Interviewer: The target is a Sel1 repeat family protein from an Alphaproteobacteria bacterium.

Target sequence: MGDVASARLFYERAAEAGDGQAALRLGETYDPNFLERAKLRAIKGDPKTAASWYWRAKELGVAEADILLKGVTK

Starting nanobody, numbered sequentially: QVQLVESGGGLVQPRGSLRLSCAASGFYISFFKMSWYRQAPGKEREMVSTINKSGSSTNYSDSVKGRFTISRDNAKNTVYLHMNSLKPEDTAVYYCNAGGSSSMPWGQGTQVTVSS

Predicted starting complex, target first:
Amino acid sequence: MGDVASARLFYERAAEAGDGQAALRLGETYDPNFLERAKLRAIKGDPKTAASWYWRAKELGVAEADILLKGVTK
Amino acid sequence: QVQLVESGGGLVQPRGSLRLSCAASGFYISFFKMSWYRQAPGKEREMVSTINKSGSSTNYSDSVKGRFTISRDNAKNTVYLHMNSLKPEDTAVYYCNAGGSSSMPWGQGTQVTVSS
Repeated sequence: MGDVASARLFYERAAEAGDGQAALRLGETYDPNFLERAKLRAIKGDPKTAASWYWRAKELGVAEADILLKGVTK
Repeated sequence: QVQLVESGGGLVQPRGSLRLSCAASGFYISFFKMSWYRQAPGKEREMVSTINKSGSSTNYSDSVKGRFTISRDNAKNTVYLHMNSLKPEDTAVYYCNAGGSSSMPWGQGTQVTVSS
């Protein structure tokens, strides 16, 4: 996806406004597991950033973020 | 692993001082407010101090206000509790936590024992 940077910016604004799903999606854009599955090899992941956003999503009521959090932290 | 590791506890004399550290791994503390809690034997875990994400705002329980100072170093992914004028009633296992949330796994804690 050639516009991951734009997606990250959009999701960040929504997540900061309290949108738990946006926090989840933002975490995915940093998640090496997601990036590998999506065949986005040019995109650098960051598992600590992914984990941090998934945790924020969990705090915002997105329960499925817990599974993604465990997957990125092994 | 998402993990918080507390350290710096020990046995001290009354009126002594200790500095506790809480090192985070697997995530960045800059995303969260951070808190210290303590639990004495047979008692419920109680909040001791909190610090917001930037470090610009801190809160303390009445029992430690004026004696303890919370601080954070986001670049080192570490939060601290500077404990001065220690009393026997400060004896407890001290824990840190992110977000003030029950969803963060607790660490092992660090034992602080103030002799009487």

Designer: Nothing here is measured; every structure and every effect on binding is a model's prediction.

Interviewer: What does the binder edit Y28V do?

Designer: Y28, in CDR1, hydrogen-bonds to target D46, rests against K48 and T49, and makes a backbone hydrogen bond to S52. With valine, predicted affinity falls sharply. No reliable pose emerges, perhaps because valine lacks the ring's reach and surface.

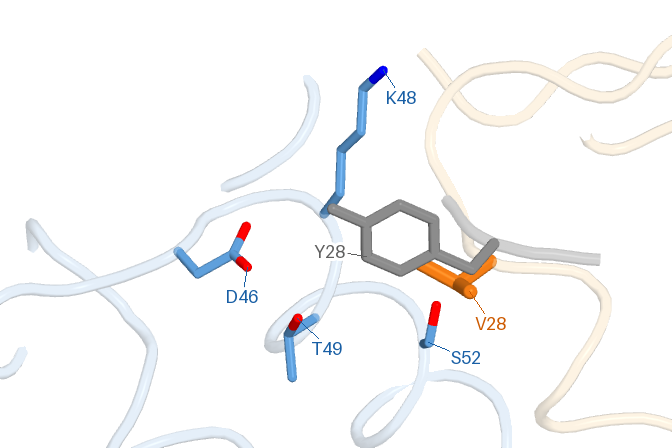
Y28V beside target D46, K48, T49 and S52, with the old side chain gray, the new orange and the target blue. Throughout, dashed lines are the polar contacts of just the one model drawn; the discussion ignores those that don't recur across predictions.

Interviewer: And F32Y, also in CDR1?

Designer: F32 lies against target W55, R56 and E59. The edit is predicted to destabilize the complex severely. The placement becomes uncertain; there may be no room for a hydroxyl.

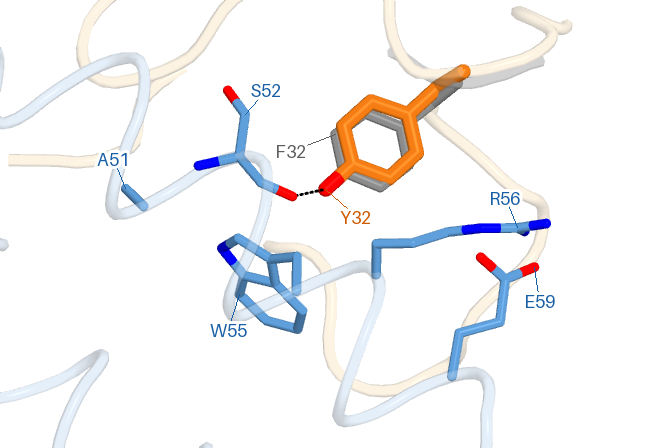
F32Y near target W55, R56 and E59.

Interviewer: What about Y28N, F31G, A98K and P105K together?

Designer: Besides Y28's contacts, F31 meets target S52 and W53. In CDR3, A98 grazes target E59 and P105 has no lasting contact. This is expected to be a much weaker binder. It has no dependable pose, plausibly from losing two rings.

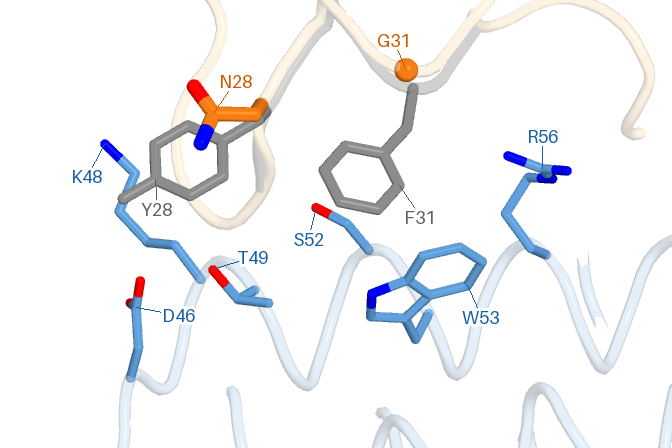
Y28N and F31G overlaid on the earlier pose, near target D46, T49, S52 and W53.

Interviewer: Suppose we combine Y28W, F32R and S103Y?

Designer: These replace two contacting rings and a CDR3 serine that skims target W55 and K58. Predicted affinity plunges. No clear pose remains; arginine beside target R56 could be repelled, but that edit isn't isolated.

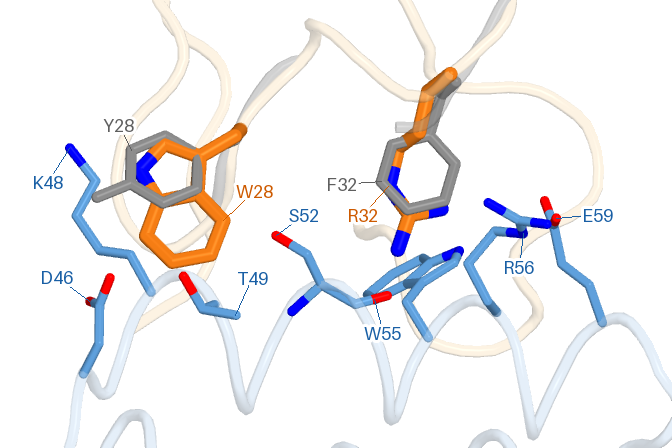
Y28W and F32R overlaid on the earlier pose, near target K48, T49, W55 and R56.

Interviewer: How does G99A fare?

Designer: G99, in CDR3, only brushes target E59. Predicted affinity is essentially unchanged, so the starting sequence remains the working design. Alanine makes no steady contact, and binder S101 gains a hydrogen bond to E59 without evident benefit.

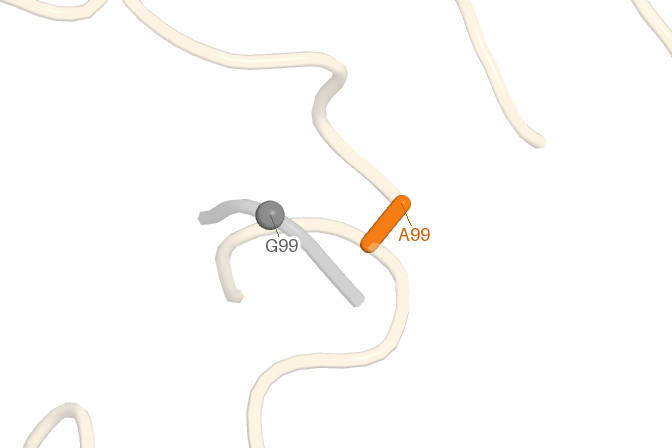
G99A, with the old binder overlaid on the new pose and no target residue close enough to draw.

Interviewer: And Y28R alone?

Designer: It replaces the tyrosine beside target D46 and K48. The change is predicted to destabilize the complex greatly, leaving no trustworthy pose. Arginine could pair with D46, but length and charge apparently cannot substitute for tyrosine's fit.

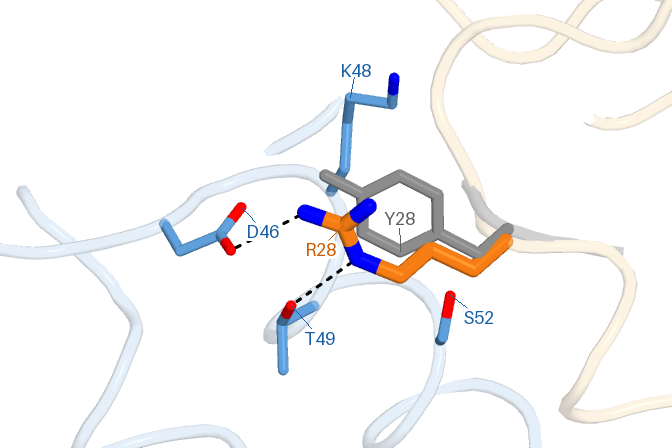
Y28R near target D46, K48, T49 and S52.

Interviewer: What if Y28V comes with S101Q and S103T?

Designer: Both serines sit at the interface's edge, S101 by target E59 and S103 by W55 and K58. We expect a far weaker binder. The pose is unresolved, as with Y28V alone, so the CDR3 edits offer no rescue.

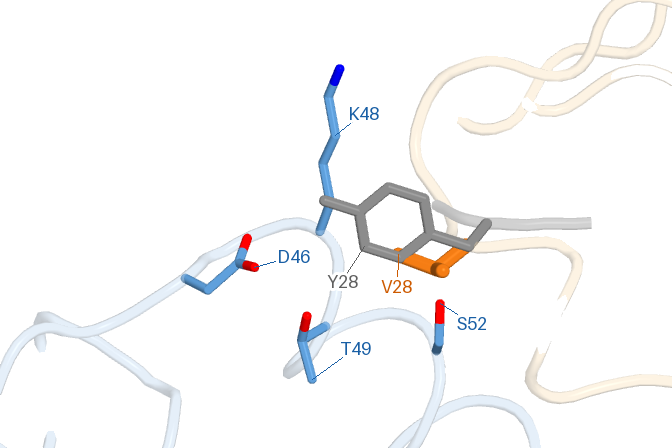
Y28V near target D46, K48, T49 and S52.

Interviewer: How about F31Y, S56G and M104F?

Designer: F31 touches target S52 and W53, S56 in CDR2 has no steady contact, and M104 in CDR3 leans on target W55. Predicted affinity rises, and this becomes the working design. Y31 adds target T49 and a backbone hydrogen bond to R56, F104 stays on W55, and G56 remains out of contact. Binder K53 also gains a salt bridge to target E16. Broader aromatic packing may help, though the credit can't be divided.

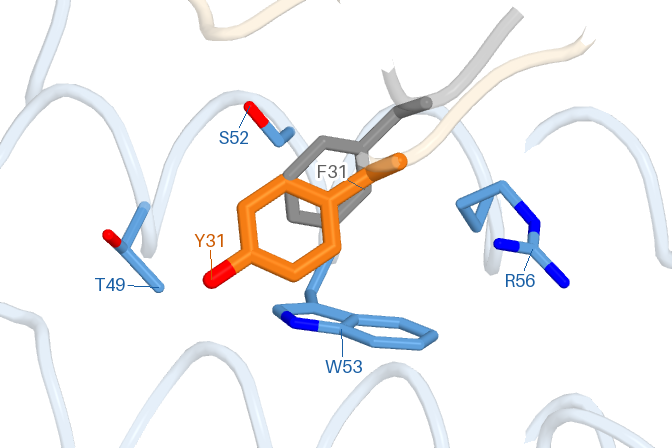
F31Y beside target T49, S52, W53 and R56.

Interviewer: From there, Y28M, F32I and G99V?

Designer: Y28 holds its patch around target D46, F32 now meets S52, W55 and R56, and G99 grazes E59. The combination is predicted to destabilize the complex heavily. No convincing pose forms, suggesting hydrophobicity alone cannot replace the rings.

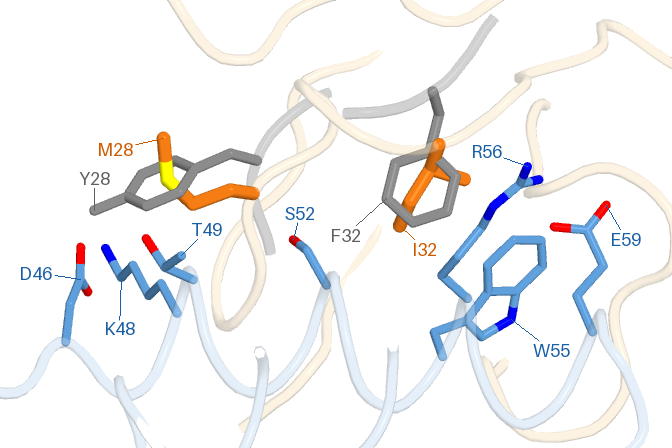
Y28M and F32I near target D46, K48, W55 and R56.

Interviewer: And G26Y, F27L, Y28D and F104Y?

Designer: In CDR1, G26 skims target K48, A51 and T73, and F27 skims K48 and S52. Y28 borders target D46, and F104 covers W55. Predicted affinity drops steeply. The pose is uncertain; aspartate removes Y28's ring and may repel D46, though the other edits could contribute.

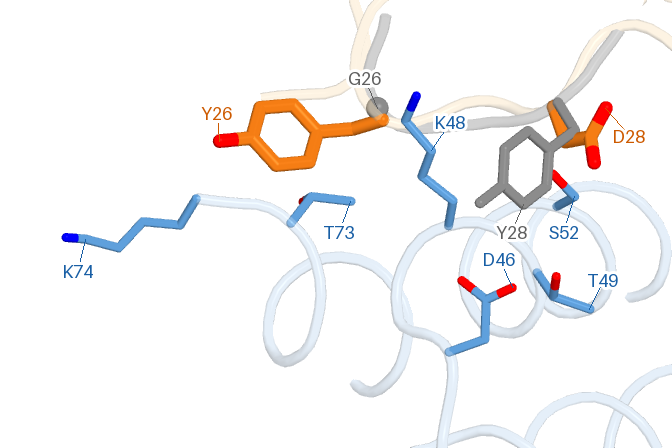
Y28D and G26Y near target D46, K48, T73 and K74.

Interviewer: What happens with F27L, S30R, N52D and G100K?

Designer: F27 makes only glancing contact, and the others, one in each CDR, make none consistently. This is expected to be a much stronger binder, and it becomes the working design. L27 settles against target A51, S52 and W55, perhaps fitting where a rigid ring cannot. R30 and D52 stay out of contact, while K100 brushes target E59. Binder S103 gains hydrogen bonds to target W55 and E59, and Y28 loses its bond to D46, so that bond seems dispensable. No edit is isolated here.

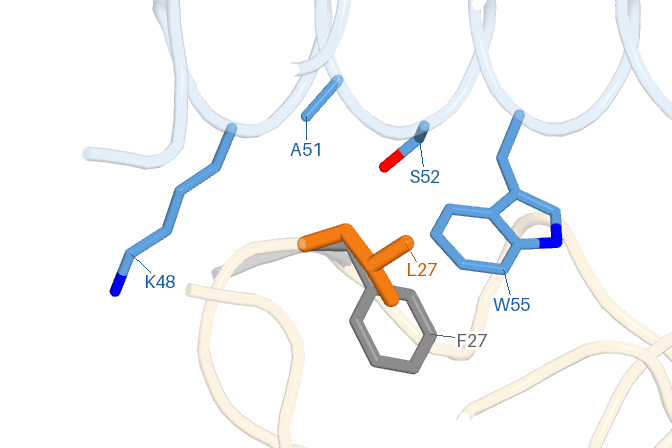
F27L beside target K48, A51, S52 and W55.

Interviewer: Then Y28R, F32Y, K53S and S103D?

Designer: Alongside both rings, these replace K53, which pairs with target E16 but sits near the like-charged R56, and S103, which bonds to W55 and E59. Predicted affinity falls dramatically. There is no credible pose, and either ring edit could explain that, given their effects alone.

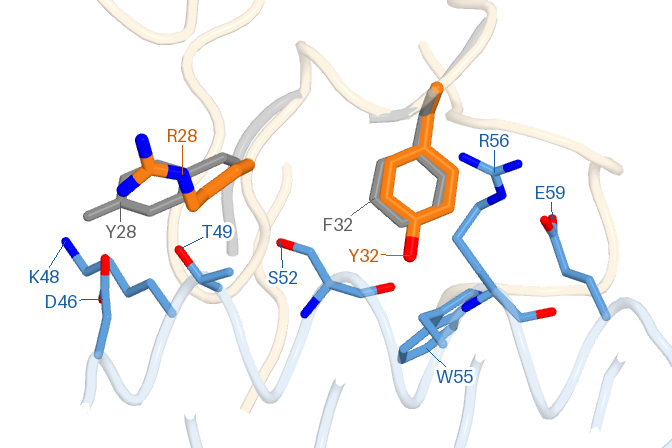
Y28R and F32Y overlaid on the earlier pose, near target K48, T49, W55 and R56.

Interviewer: What about Y31L, G99P, S101N and F104W?

Designer: Y31 spans target T49, S52 and W53, G99 and S101 graze E59, and F104 contacts W55. The set is predicted to destabilize the complex markedly. Without a reliable pose, I can only suspect the lost ring at 31 or proline distorting CDR3.

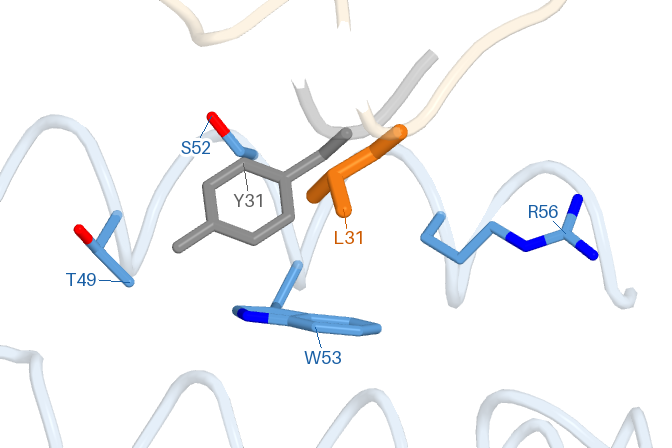
Y31L near target T49, S52, W53 and R56.

Interviewer: And G26E by itself?

Designer: G26 lightly touches target K48, A51 and T73. The edit is predicted to stabilize the complex and joins the working design. E26 lies against T73 and hydrogen-bonds to target K74's backbone, while binder Q1's backbone bond shifts from T73 to K74. Glutamate's reach probably helps secure the target's tail.

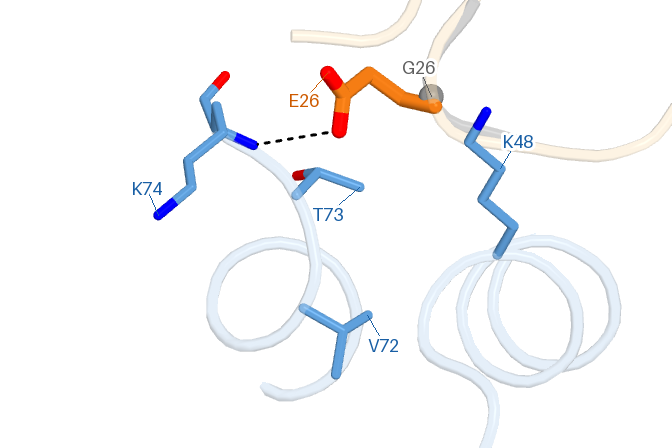
G26E near target K48, V72, T73 and K74.

Interviewer: How do Y28N, F32W and P105V fare?

Designer: Y28 rests on target K48 and T49, F32 on S52, W55 and R56, and P105 now on W55. A far weaker binder is expected. No dependable pose appears, consistent with the other replacements at 28 and 32.

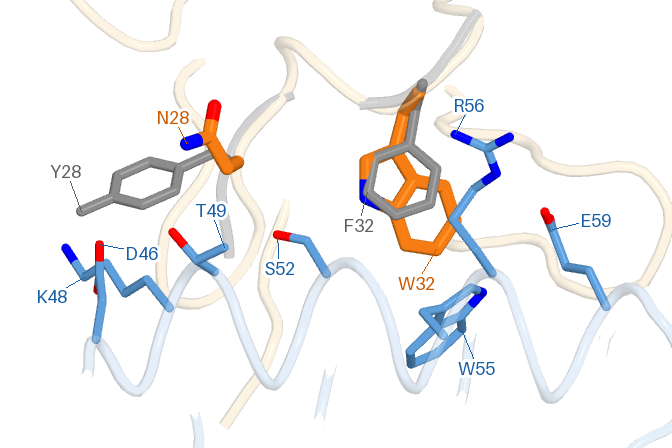
Y28N and F32W overlaid on the earlier pose, near target K48, T49, W55 and R56.

Interviewer: What does Y31W do?

Designer: Y31 contacts target T49, S52 and W53, with a backbone bond to R56. Predicted affinity falls. Tryptophan trades T49 for target E12, keeping the rest. Binder Q3 gains contact with target W55 and S25 a backbone bond to K48, but binder V2 leaves W55, and Q1 and E26 lose their bonds to K74. The larger ring may shift the binder away from the tail.

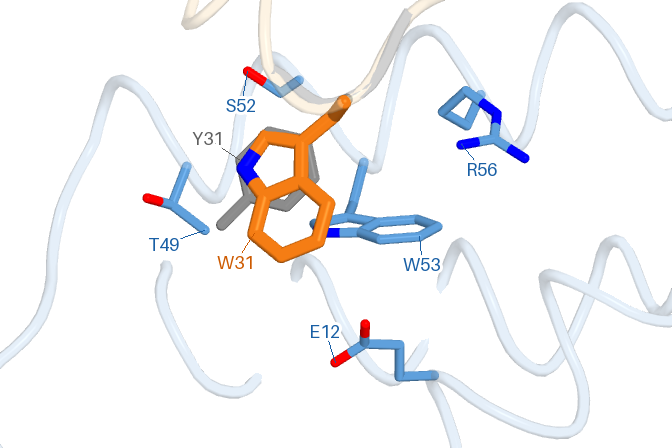
Y31W near target E12, T49, S52, W53 and R56.

Interviewer: And G99Y?

Designer: G99 still just brushes target E59. This is expected to be a weaker binder. Tyrosine finds no steady contact, and binder S101 bonds to E59, as with alanine. The contacts don't explain the decline.

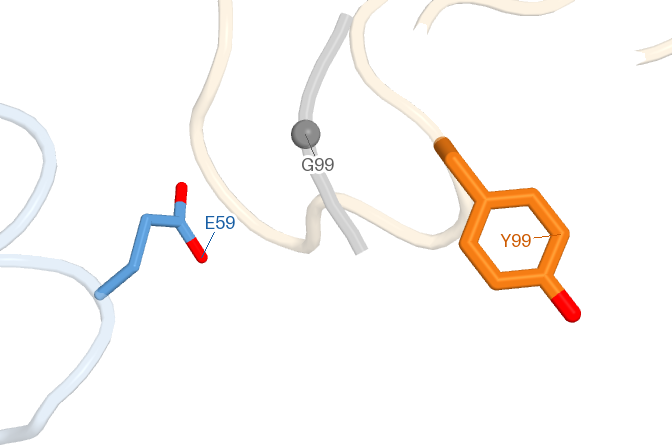
G99Y near target E59.

Interviewer: Which design comes out best overall?

Designer: The one carrying G26E, F27L, S30R, F31Y, N52D, S56G, G100K and M104F. Its predicted affinity is far above the start's, and its interface is confidently modelled.

Final sequence: QVQLVESGGGLVQPRGSLRLSCAASELYIRYFKMSWYRQAPGKEREMVSTIDKSGGSTNYSDSVKGRFTISRDNAKNTVYLHMNSLKPEDTAVYYCNAGKSSSFPWGQGTQVTVSS

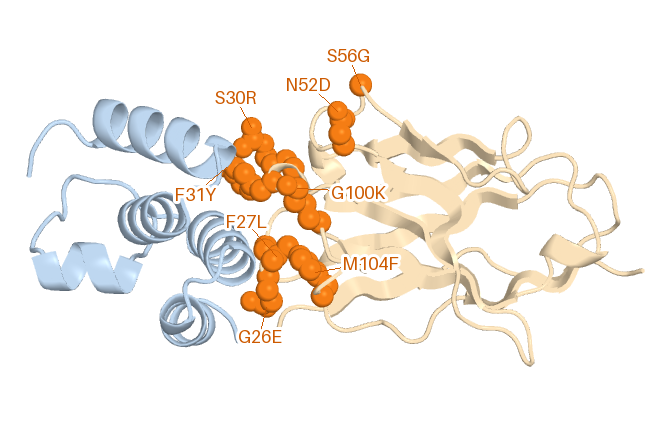
The final complex, with the target pale blue, the binder pale orange and changed side chains as orange spheres.

Interviewer: So what does this target want from a binder?

Designer: The predictions favor CDR1 laid along the target helix from K48 to E59. On the binder, keep tyrosine at 28 and phenylalanine at 32, prefer tyrosine to tryptophan at 31, and use glutamate at 26 to reach the target's tail. Leucine at 27 and phenylalanine at 104 appear to suit target W55, though both arrive with other edits. Binder V2 and P105 also cover W55, while S103's hydroxyl and K53's positive charge find polar partners at target E59 and E16. Avoid bulk at 99 and, above all, replacements at 28 or 32, where even one added hydroxyl on F32 sharply lowers predicted affinity.